The target was a MarR family transcriptional regulator from a Rhodospirillaceae bacterium.

Target sequence: MTAILPDHIGWQLWQASRKWTETFVSRLQVSGYPEITFALANVLGNLDRRAGVRQTLIAERCGLTKQAVGQFLANLENAELVERISDPEDGRAQLVRYTTRGEKFLEIADRIKKEIESEYAEVIGQRNMTLLKQMTAQLAARG

Starting minibinder sequence: DEYSEILMRFLNALLNALSKAKTQEELREVYKEFVKLAKEVFKDPRELQNAEDKVLFYASRHGYNPDDDQ

Computed backbone of the complex, before any changes:
């Protein structure tokens, strides 16, 4: 067995993304949200900041089935990060929106994201960090 | 650290198994297998919940529908 790790761009991107996610989730947990997981943070980030959103649109944004999103939303509701309200345009439908605790979570999450990005810039340099963001955005847009 | 490496190996195995699954039955079997594995591997409740959420998250991205478990 060799000690050589895989050296292709797909592995490198996966490794970097995984470590970013572990850092992000860990810092959210120690910042007052011990219940948060990667999946919950992902779903939570796909609501609208100012208005309620249908569960089906959240599922589409996350790339998840409606049923899986429903389970994650129930957990977020139990954590008091989101709430359901009746859709004023269709009383049979429900919208999901942030609670006050959910809005505070977003502020803390935004701060942590900026902190991690600054730490990355200290490792690779600000110019390289800017280029990395541009290049990964270009690659993501082509899919 | 040790948790980060264990999680990496767990996720690699999960994603590889999901990439081979073609049917809801196969996706369900992968889902069940990895929930069981998560409970054996991750003893800290927070780490376990994170892993179980990742199993549902990635299985759902591959088309797994949990309501089909009737």

All structures here were computer models, and every effect on binding was predicted from them rather than measured.

## Step 1: Helix 3 and the following loop

The binder first received p.Tyr58Trp + p.Arg61Ser + p.Asn65Leu + p.Pro66Met. In its helix 3, Tyr58 had grazed the target's Phe38, and Arg61 had hydrogen-bonded to the backbone of the target's Cys62. In the following loop, Asn65 and Pro66 had rested against the target's Gln67.

Here the mutations lowered predicted binding, and the starting design remained the running best. Leu65 lay against the target's Thr65 and Met66 reached its Gln67 and Gln71, but Trp58 made no consistent contact and Ser61 only skimmed its Gly63 and Leu64. The lost arginine hydrogen bond may have mattered, although no mutation was tested alone.

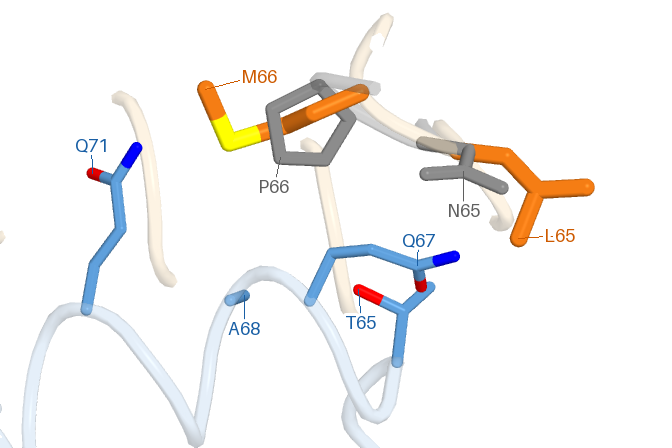
Binder mutations p.Asn65Leu + p.Pro66Met near target Thr65, Gln67 and Gln71, with old side chains in gray, new ones in orange and target residues in blue. Throughout, dashed lines are the polar contacts of just the one model drawn; the description keeps to bonds found in a majority of the models.

## Step 2: Both contact helices and the loop

Next came p.Met8Asn + p.Asn12Phe + p.Phe57Ala + p.Asp67Thr. In binder helix 1, Met8 had lain against the target's Trp11, Trp14 and Arg18, and Asn12 against its Trp14. Phe57, in helix 3, had covered the target's Phe38, Ala39, Asn42, Leu64 and Phe72, while Asp67 had touched its Gln67.

Against the running best, this variant was at a large predicted disadvantage and was dropped. No reliable bound structure emerged. Alanine may have left too much of the nonpolar patch uncovered, but the other mutations could also have been responsible.

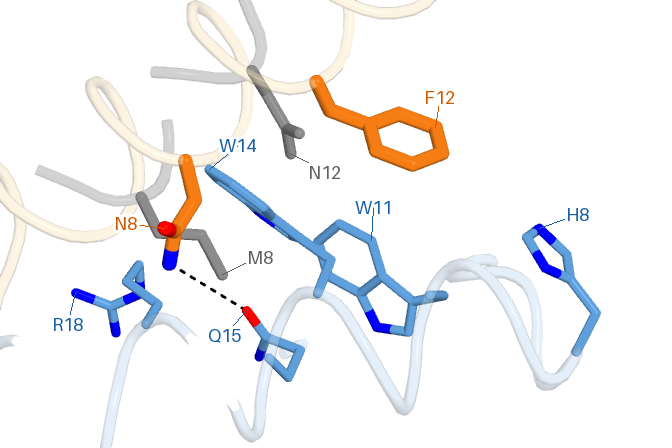
Binder mutations p.Met8Asn + p.Asn12Phe near target Trp11, Trp14 and Arg18.

## Step 3: Alanine at position 46

The mutation p.Arg46Ala shortened a helix 3 side chain that had leaned on the target's Gln29 and Pro34 and hydrogen-bonded to the Pro34 backbone.

Its predicted effect on binding was detrimental, so arginine stayed. Ala46 had no lasting contact with the target, probably because a methyl group could not span the gap.

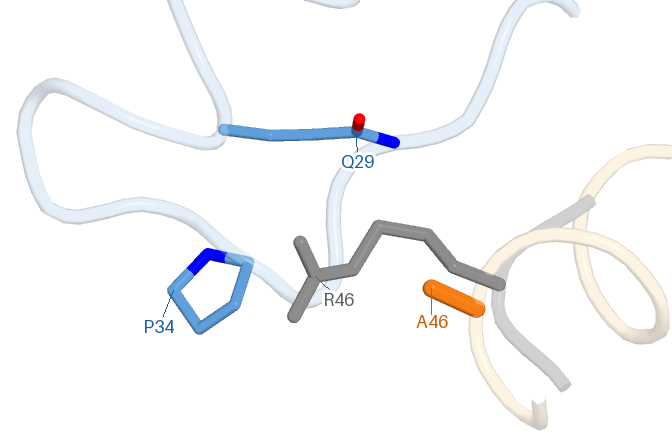
Binder mutation p.Arg46Ala near target Gln29 and Pro34.

## Step 4: Glutamate at position 46

With p.Arg46Glu, the same binder residue, facing the target's Gln29 and Pro34, had its charge reversed.

The prediction rated this as strongly unfavorable, and arginine was again retained. The complex could not be modelled with confidence. A carboxylate cannot donate a hydrogen bond to a backbone carbonyl, and repulsion from the target's nearby Glu35 might explain why glutamate fared worse than alanine.

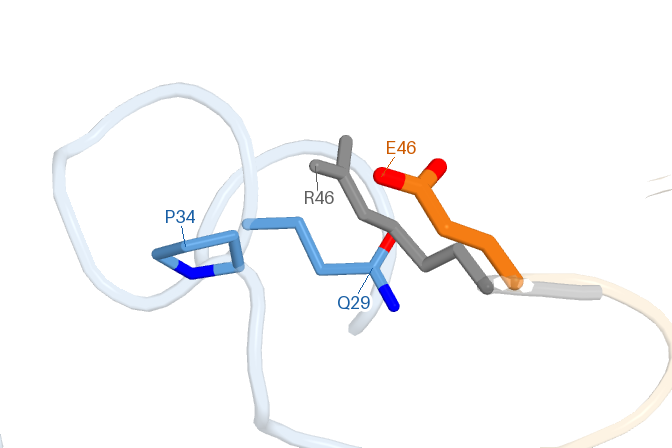
Binder mutation p.Arg46Glu near target Gln29 and Pro34.

## Step 5: Position 56

The mutation p.Leu56Phe enlarged a helix 3 residue that had nestled against the target's Ala68, Gln71 and Phe72.

Carrying it, the binder was predicted to interact far more weakly than the running best, which was kept. No dependable binding arrangement was found. Both side chains are hydrophobic, so the likely problem was shape: a rigid ring may not have fitted the space that leucine filled.

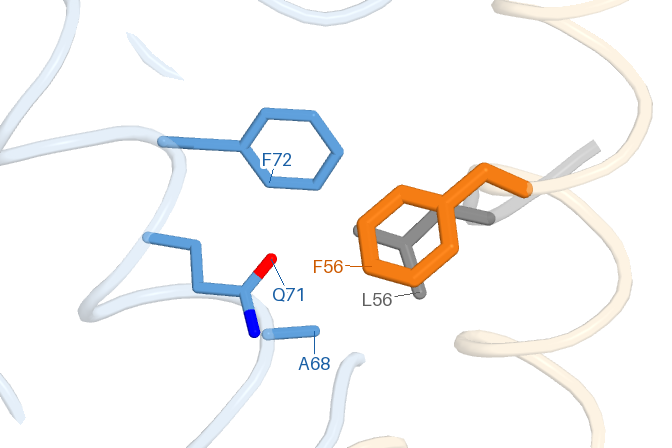
Binder mutation p.Leu56Phe near target Ala68, Gln71 and Phe72.

## Step 6: Positions 15 and 65

In p.Leu15Val + p.Asn65Tyr, the binder exchanged a helix 1 leucine touching the target's Trp14 and a loop asparagine touching its Gln67.

Following these mutations, predicted binding was sharply reduced, and both were discarded. The binder's placement became uncertain. Valine is a poorer helix former than leucine, and tyrosine may have crowded the loop, but their effects could not be separated.

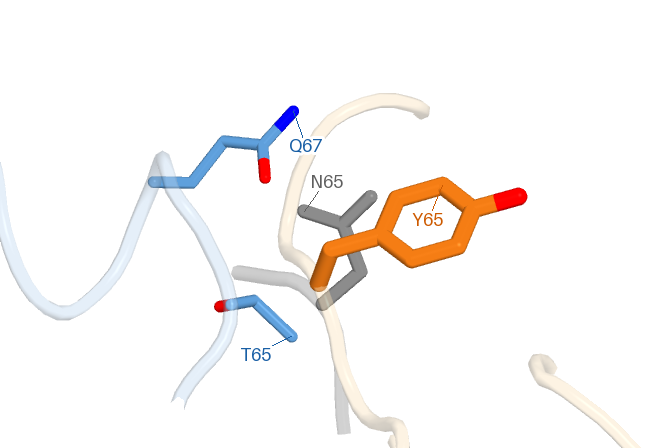
Binder mutation p.Asn65Tyr near target Thr65 and Gln67.

## Step 7: Positions 60 and 66

The pair p.Ser60Glu + p.Pro66Lys introduced opposite charges. The binder's Ser60, late in helix 3, had sat against the target's Leu64 and hydrogen-bonded to both the backbone and side chain of its Thr65. Pro66 had contacted the target's Gln67.

Here the mutations greatly lowered predicted binding and were not kept. The model gave no trustworthy complex. Glutamate was plausibly too long for serine's close hydrogen bonds, though losing proline could also have loosened the loop.

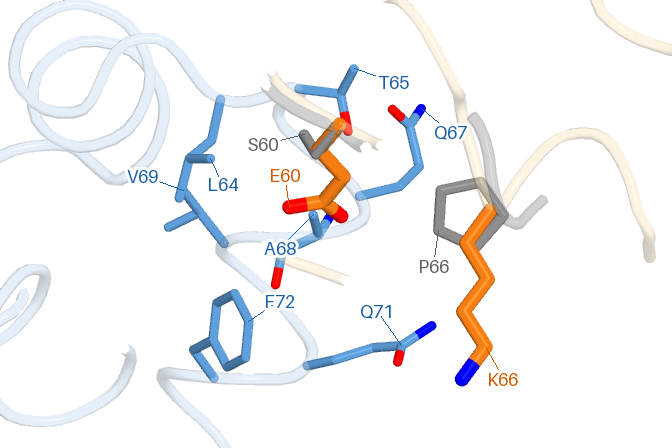
Binder mutations p.Ser60Glu + p.Pro66Lys, laid onto the earlier design's pose, near target Leu64, Thr65, Gln67 and Ala68.

## Step 8: Position 65

The mutation p.Asn65Glu lengthened and charged the binder loop residue beside the target's Gln67.

Against the running best, the predicted advantage went to the variant, which took its place. Glu65 touched the target's Thr65 as well as Gln67, and the binder's Pro66 gained contact with the target's Gln71. A flexible, polar side chain may have seated the loop better on this polar surface, consistent with the poorer showing of the variants containing leucine or tyrosine here.

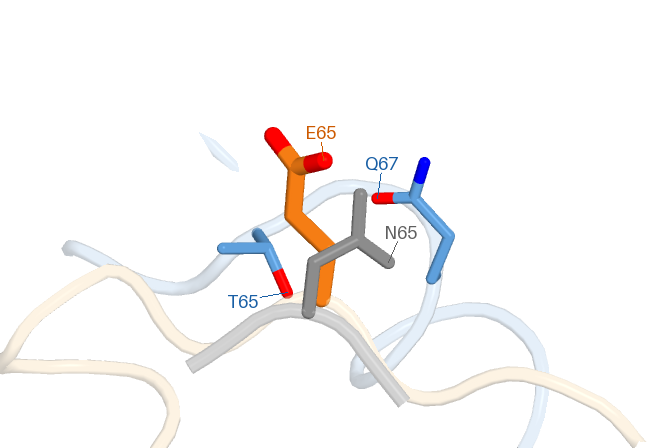
Binder mutation p.Asn65Glu near target Thr65 and Gln67.

## Step 9: Position 8

With p.Met8Asp, an acid replaced the helix 1 methionine, which in the running best lay against the target's Trp11 and Arg18.

The predicted effect on binding was roughly neutral, and methionine stayed. Asp8 gave up the target's Trp11 but formed a salt bridge with its Arg18. The binder's Ser4 lost hydrogen bonds to the target's Arg18 and Glu22, while Asn50 gained a hydrogen bond and Lys54 a salt bridge to that Glu22. Gains and losses apparently cancelled.

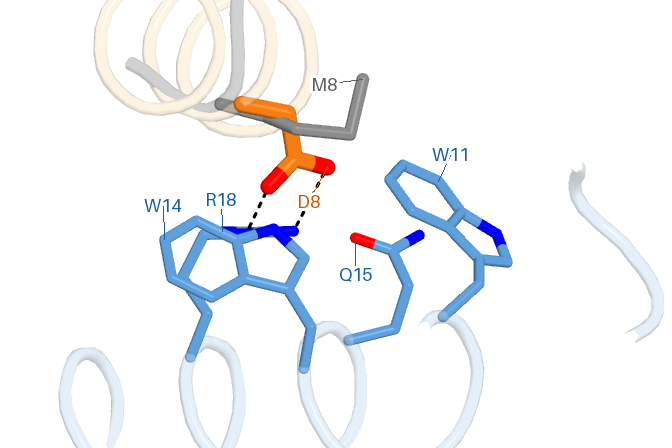
Binder mutation p.Met8Asp near target Trp11, Trp14 and Arg18.

## Step 10: Positions 4 and 64

Next came p.Ser4Glu + p.Tyr64Phe. The binder's Ser4, in helix 1, had hydrogen-bonded to the target's Arg18 and Glu22. Tyr64, in the loop, had used its backbone to hydrogen-bond to the target's Thr65.

The prediction put the effect on binding at about nil, so neither mutation was adopted. Glu4 traded serine's bonds for a salt bridge with the target's Lys19, and Phe64 kept the backbone bond. The binder's Lys54 also paired with the target's Glu22, and its Asp67 backbone bonded to the target's Gln71. One set of polar contacts seemed to substitute for another.

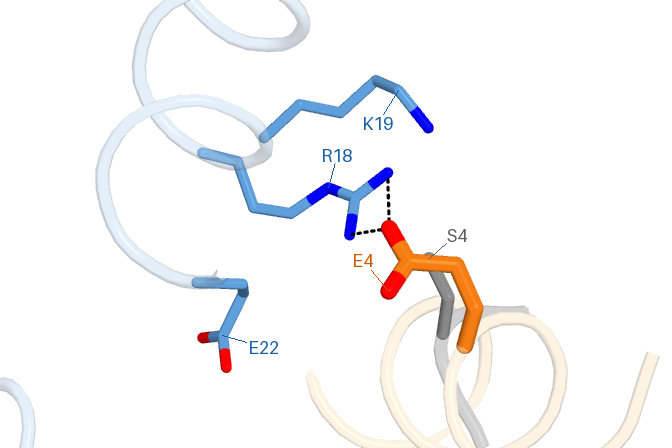
Binder mutation p.Ser4Glu near target Arg18, Lys19 and Glu22.

## Step 11: Positions 54 and 57

The pair p.Lys54Glu + p.Phe57Val altered the middle of binder helix 3. Lys54 had leaned on the target's Phe38, and Phe57 had spanned its Phe38, Ala39, Asn42, Leu64 and Phe72.

Carrying both, the binder formed a stronger predicted interaction and became the running best. Glu54 still touched the target's Phe38, and Val57 retained its Ala39, Leu64 and Phe72. The binder's Leu7 and Asn50 now also lay against that Phe38, and Met8 reached the target's Gln15, although Tyr64 lost its backbone bond and Glu65 its contacts. Valine may have let the helices settle around the target's Phe38 while still covering the nonpolar patch, but the charge reversal could have contributed too.

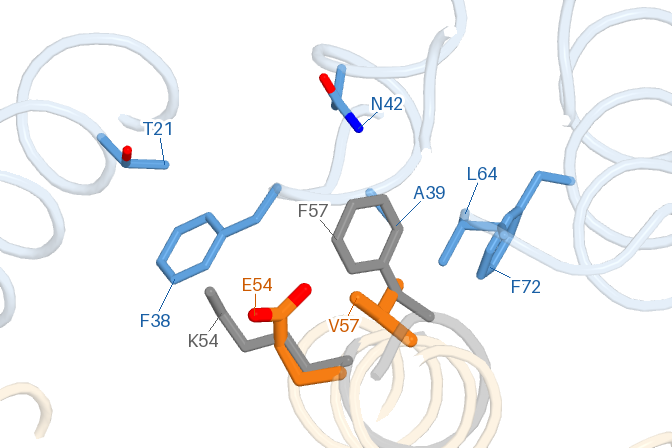
Binder mutations p.Lys54Glu + p.Phe57Val near target Phe38, Ala39, Leu64 and Phe72.

## Step 12: Position 53

The mutation p.Asp53Tyr replaced a helix 3 aspartate that had hydrogen-bonded to the target's Thr37 and fitted against its Thr37, Ala39 and Phe72.

Following this change, predicted binding fell steeply, so aspartate was retained. No credible docked structure remained. Tyrosine probably both broke the hydrogen bond and overfilled a confined site.

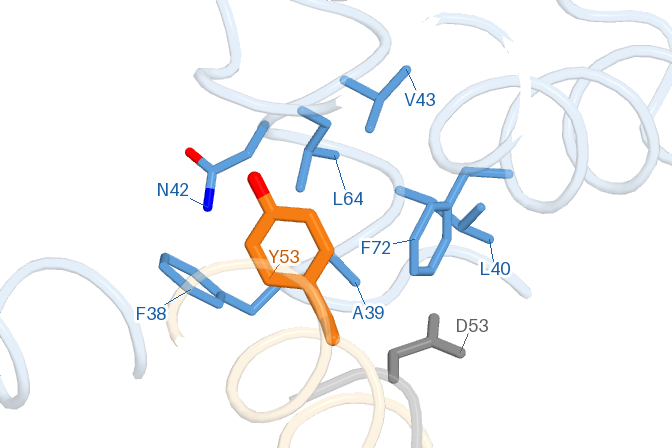
Binder mutation p.Asp53Tyr near target Phe38, Ala39, Leu40 and Phe72.

## Step 13: Position 14

With p.Leu14Ala, the binder lost bulk at a helix 1 position that had no persistent contact with the target.

Here the mutation kept predicted binding about steady and was not carried forward. Ala14 likewise stayed clear of the target, which probably explained the tolerance, although the binder's Met8 slipped away from the target's Arg18.

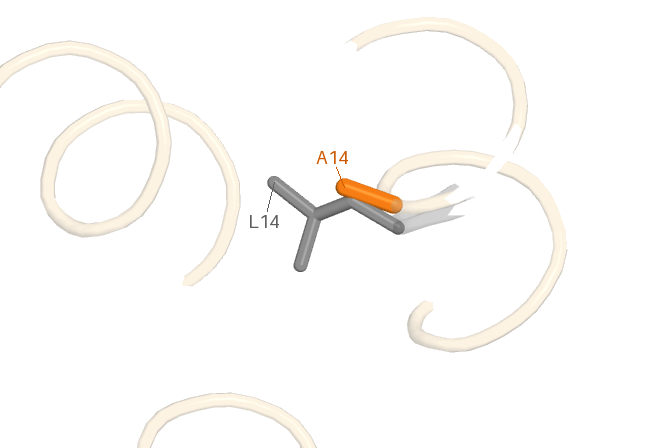
Binder mutation p.Leu14Ala, with no target residue close enough to be drawn.

## Step 14: The N terminus and helix 1

The next set was p.Asp1Ser + p.Leu11Ile + p.Asn12Leu + p.Leu15Arg. The binder's Asp1 had made no regular contact, Leu11 and Leu15 had rested on the target's Trp14, and Asn12 now lay against its Trp11.

Compared with the running best, the variant had the predicted advantage and replaced it. Leu12 contacted both target tryptophans, Ile11 kept Trp14, Arg15 only brushed it, and Ser1 stayed free. The binder's Met8 lost the target's Gln15, and Arg61 lost its hold on the target's Cys62 and Leu64. Leucine's nonpolar surface against the indole rings was a plausible source of the gain, but it was not tested alone.

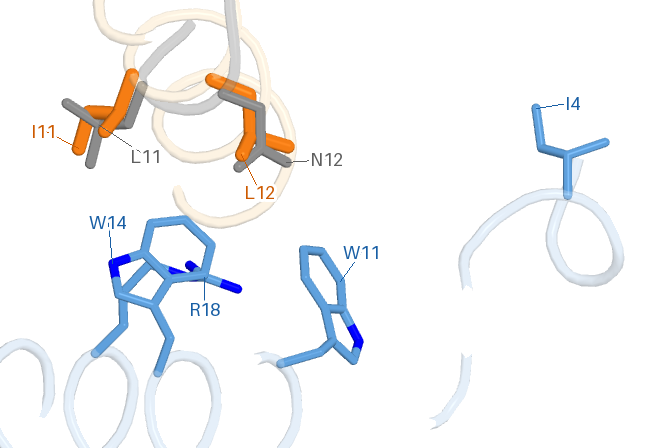
Binder mutations p.Leu11Ile + p.Asn12Leu near target Trp11, Trp14 and Arg18.

## Step 15: Helices 1 and 3

The binder then received p.Met8Leu + p.Arg15Leu + p.Glu54Phe + p.Val55Ile. Met8 had contacted the target's Trp11, Trp14 and Arg18, Arg15 had skimmed its Trp14, and Glu54 had touched its Phe38. Val55 had lain outside the interface.

The predicted effect on binding was severely detrimental, and the set was rejected. Leu8 preserved methionine's contacts, Leu15 and Ile55 made no stable ones, and Phe54 left the target's Phe38 and merely grazed its Thr21. The binder's Leu7 contact and Asn50 hydrogen bond with the target's Phe38 disappeared, as did the Arg46 contact with its Pro34. The new ring may have disturbed the fit around Phe38, though no single cause was established.

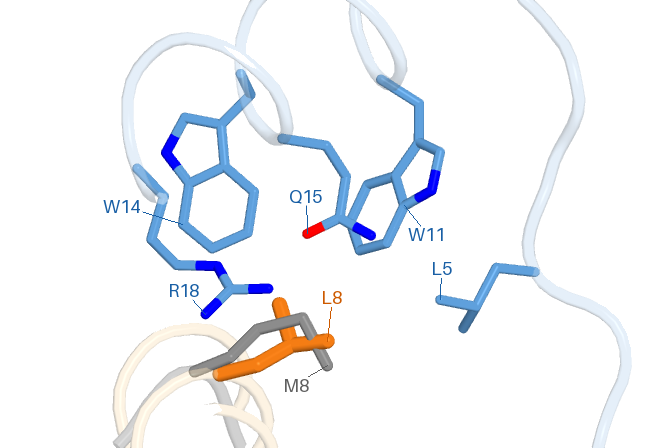
Binder mutation p.Met8Leu near target Trp11, Trp14 and Arg18.

## Step 16: Positions 26, 46, 52 and 64

This step combined p.Glu26Asp + p.Arg46Tyr + p.Glu52Lys + p.Tyr64Phe. The binder's Glu26, in helix 2, and Glu52, in helix 3, had not engaged the target. Arg46 had rested on the target's Pro34, and Tyr64 had lightly touched its Thr65.

The prediction showed essentially no effect on binding, and the running best stood. Tyr46 hydrogen-bonded to the target's Gln29 and lay along its Gln29, Pro34 and Thr37. The Phe64 backbone bonded to the target's Thr65, while Asp26 and Lys52 remained uninvolved. Tyrosine seemed to supply the reach and hydrogen-bond donor that alanine and glutamate had lacked, but the added contacts brought no net gain.

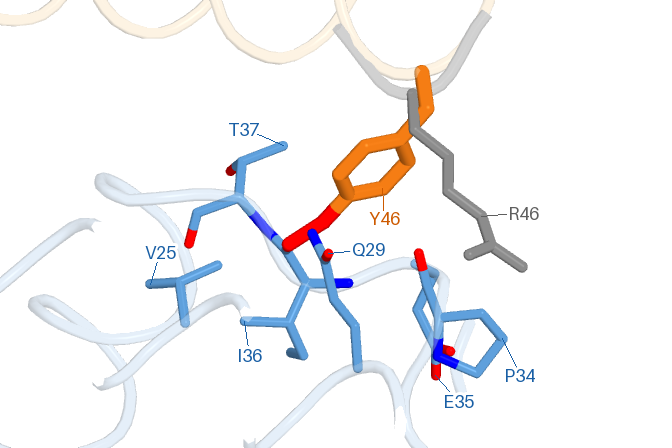
Binder mutation p.Arg46Tyr near target Gln29, Pro34 and Thr37.

## Step 17: Positions 54 and 61

In p.Glu54Gln + p.Arg61His, two charged helix 3 residues were replaced. Glu54 had touched the target's Phe38, and Arg61 had only glancing contact with its Cys62, Gly63 and Leu64.

Carrying these mutations, the binder had a weaker predicted interaction than the running best, and they were dropped. Gln54 and His61 touched the same target residues as their predecessors, so the contacts did not explain the decline.

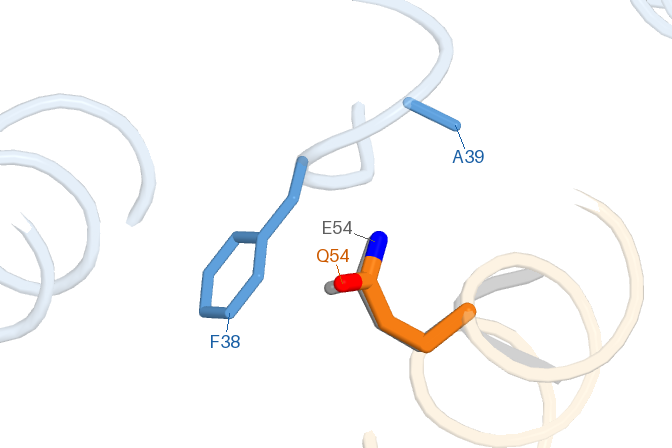
Binder mutation p.Glu54Gln near target Phe38 and Ala39.

## The resulting design

The best design overall came from step 14 and carried p.Asp1Ser + p.Leu11Ile + p.Asn12Leu + p.Leu15Arg + p.Lys54Glu + p.Phe57Val + p.Asn65Glu. Its interface was modelled with confidence, and its predicted binding was far better than that of the starting design.

Final sequence: SEYSEILMRFILALRNALSKAKTQEELREVYKEFVKLAKEVFKDPRELQNAEDEVLVYASRHGYEPDDDQ

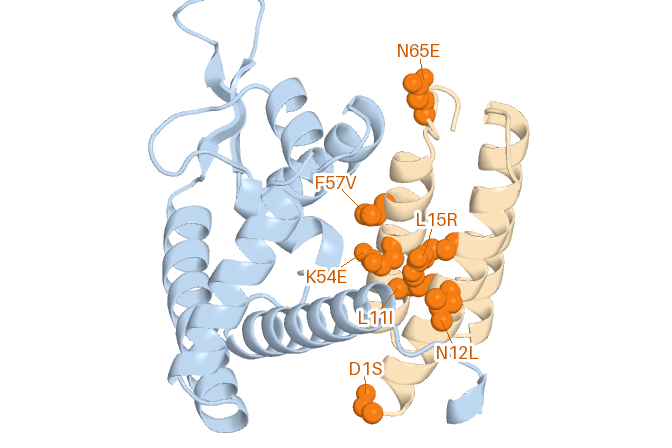
The whole final complex, with the target in pale blue, the binder in pale orange and side chains that differ from the start as orange spheres.

## What the target wanted from a binder

The predictions favored closely fitted side chains along binder helix 3: a small acid at 53 bonding to the target's Thr37, leucine at 56 against its Ala68, Gln71 and Phe72, and serine at 60 bonding to its Thr65. Compact, nonpolar valine at 57, introduced together with glutamate at 54, suited the target's Ala39, Leu64 and Phe72, while the binder's Leu7, Asn50 and Glu54 gathered around its Phe38. Position 46 appeared to need a large side chain able to donate a hydrogen bond, such as arginine or tyrosine.

On helix 1, the favored design covered the target's Trp11 and Trp14 with nonpolar Met8, Ile11 and Leu12, and Ser4 bonded to its Arg18 and Glu22. Acids at 4 or 8 were tolerated, forming salt bridges without predicted gain. In the loop, Pro66 rested on the target's Gln67, and glutamate was favored at 65, although its direct contacts did not persist.

The predictions argued most clearly against aromatic rings at 53 or 56 and against alanine or glutamate at 46. Phenylalanine at 54, alanine at 57, glutamate at 60 and replacements of Arg61 or Pro66 were also suspect, but only as members of unfavorable combinations.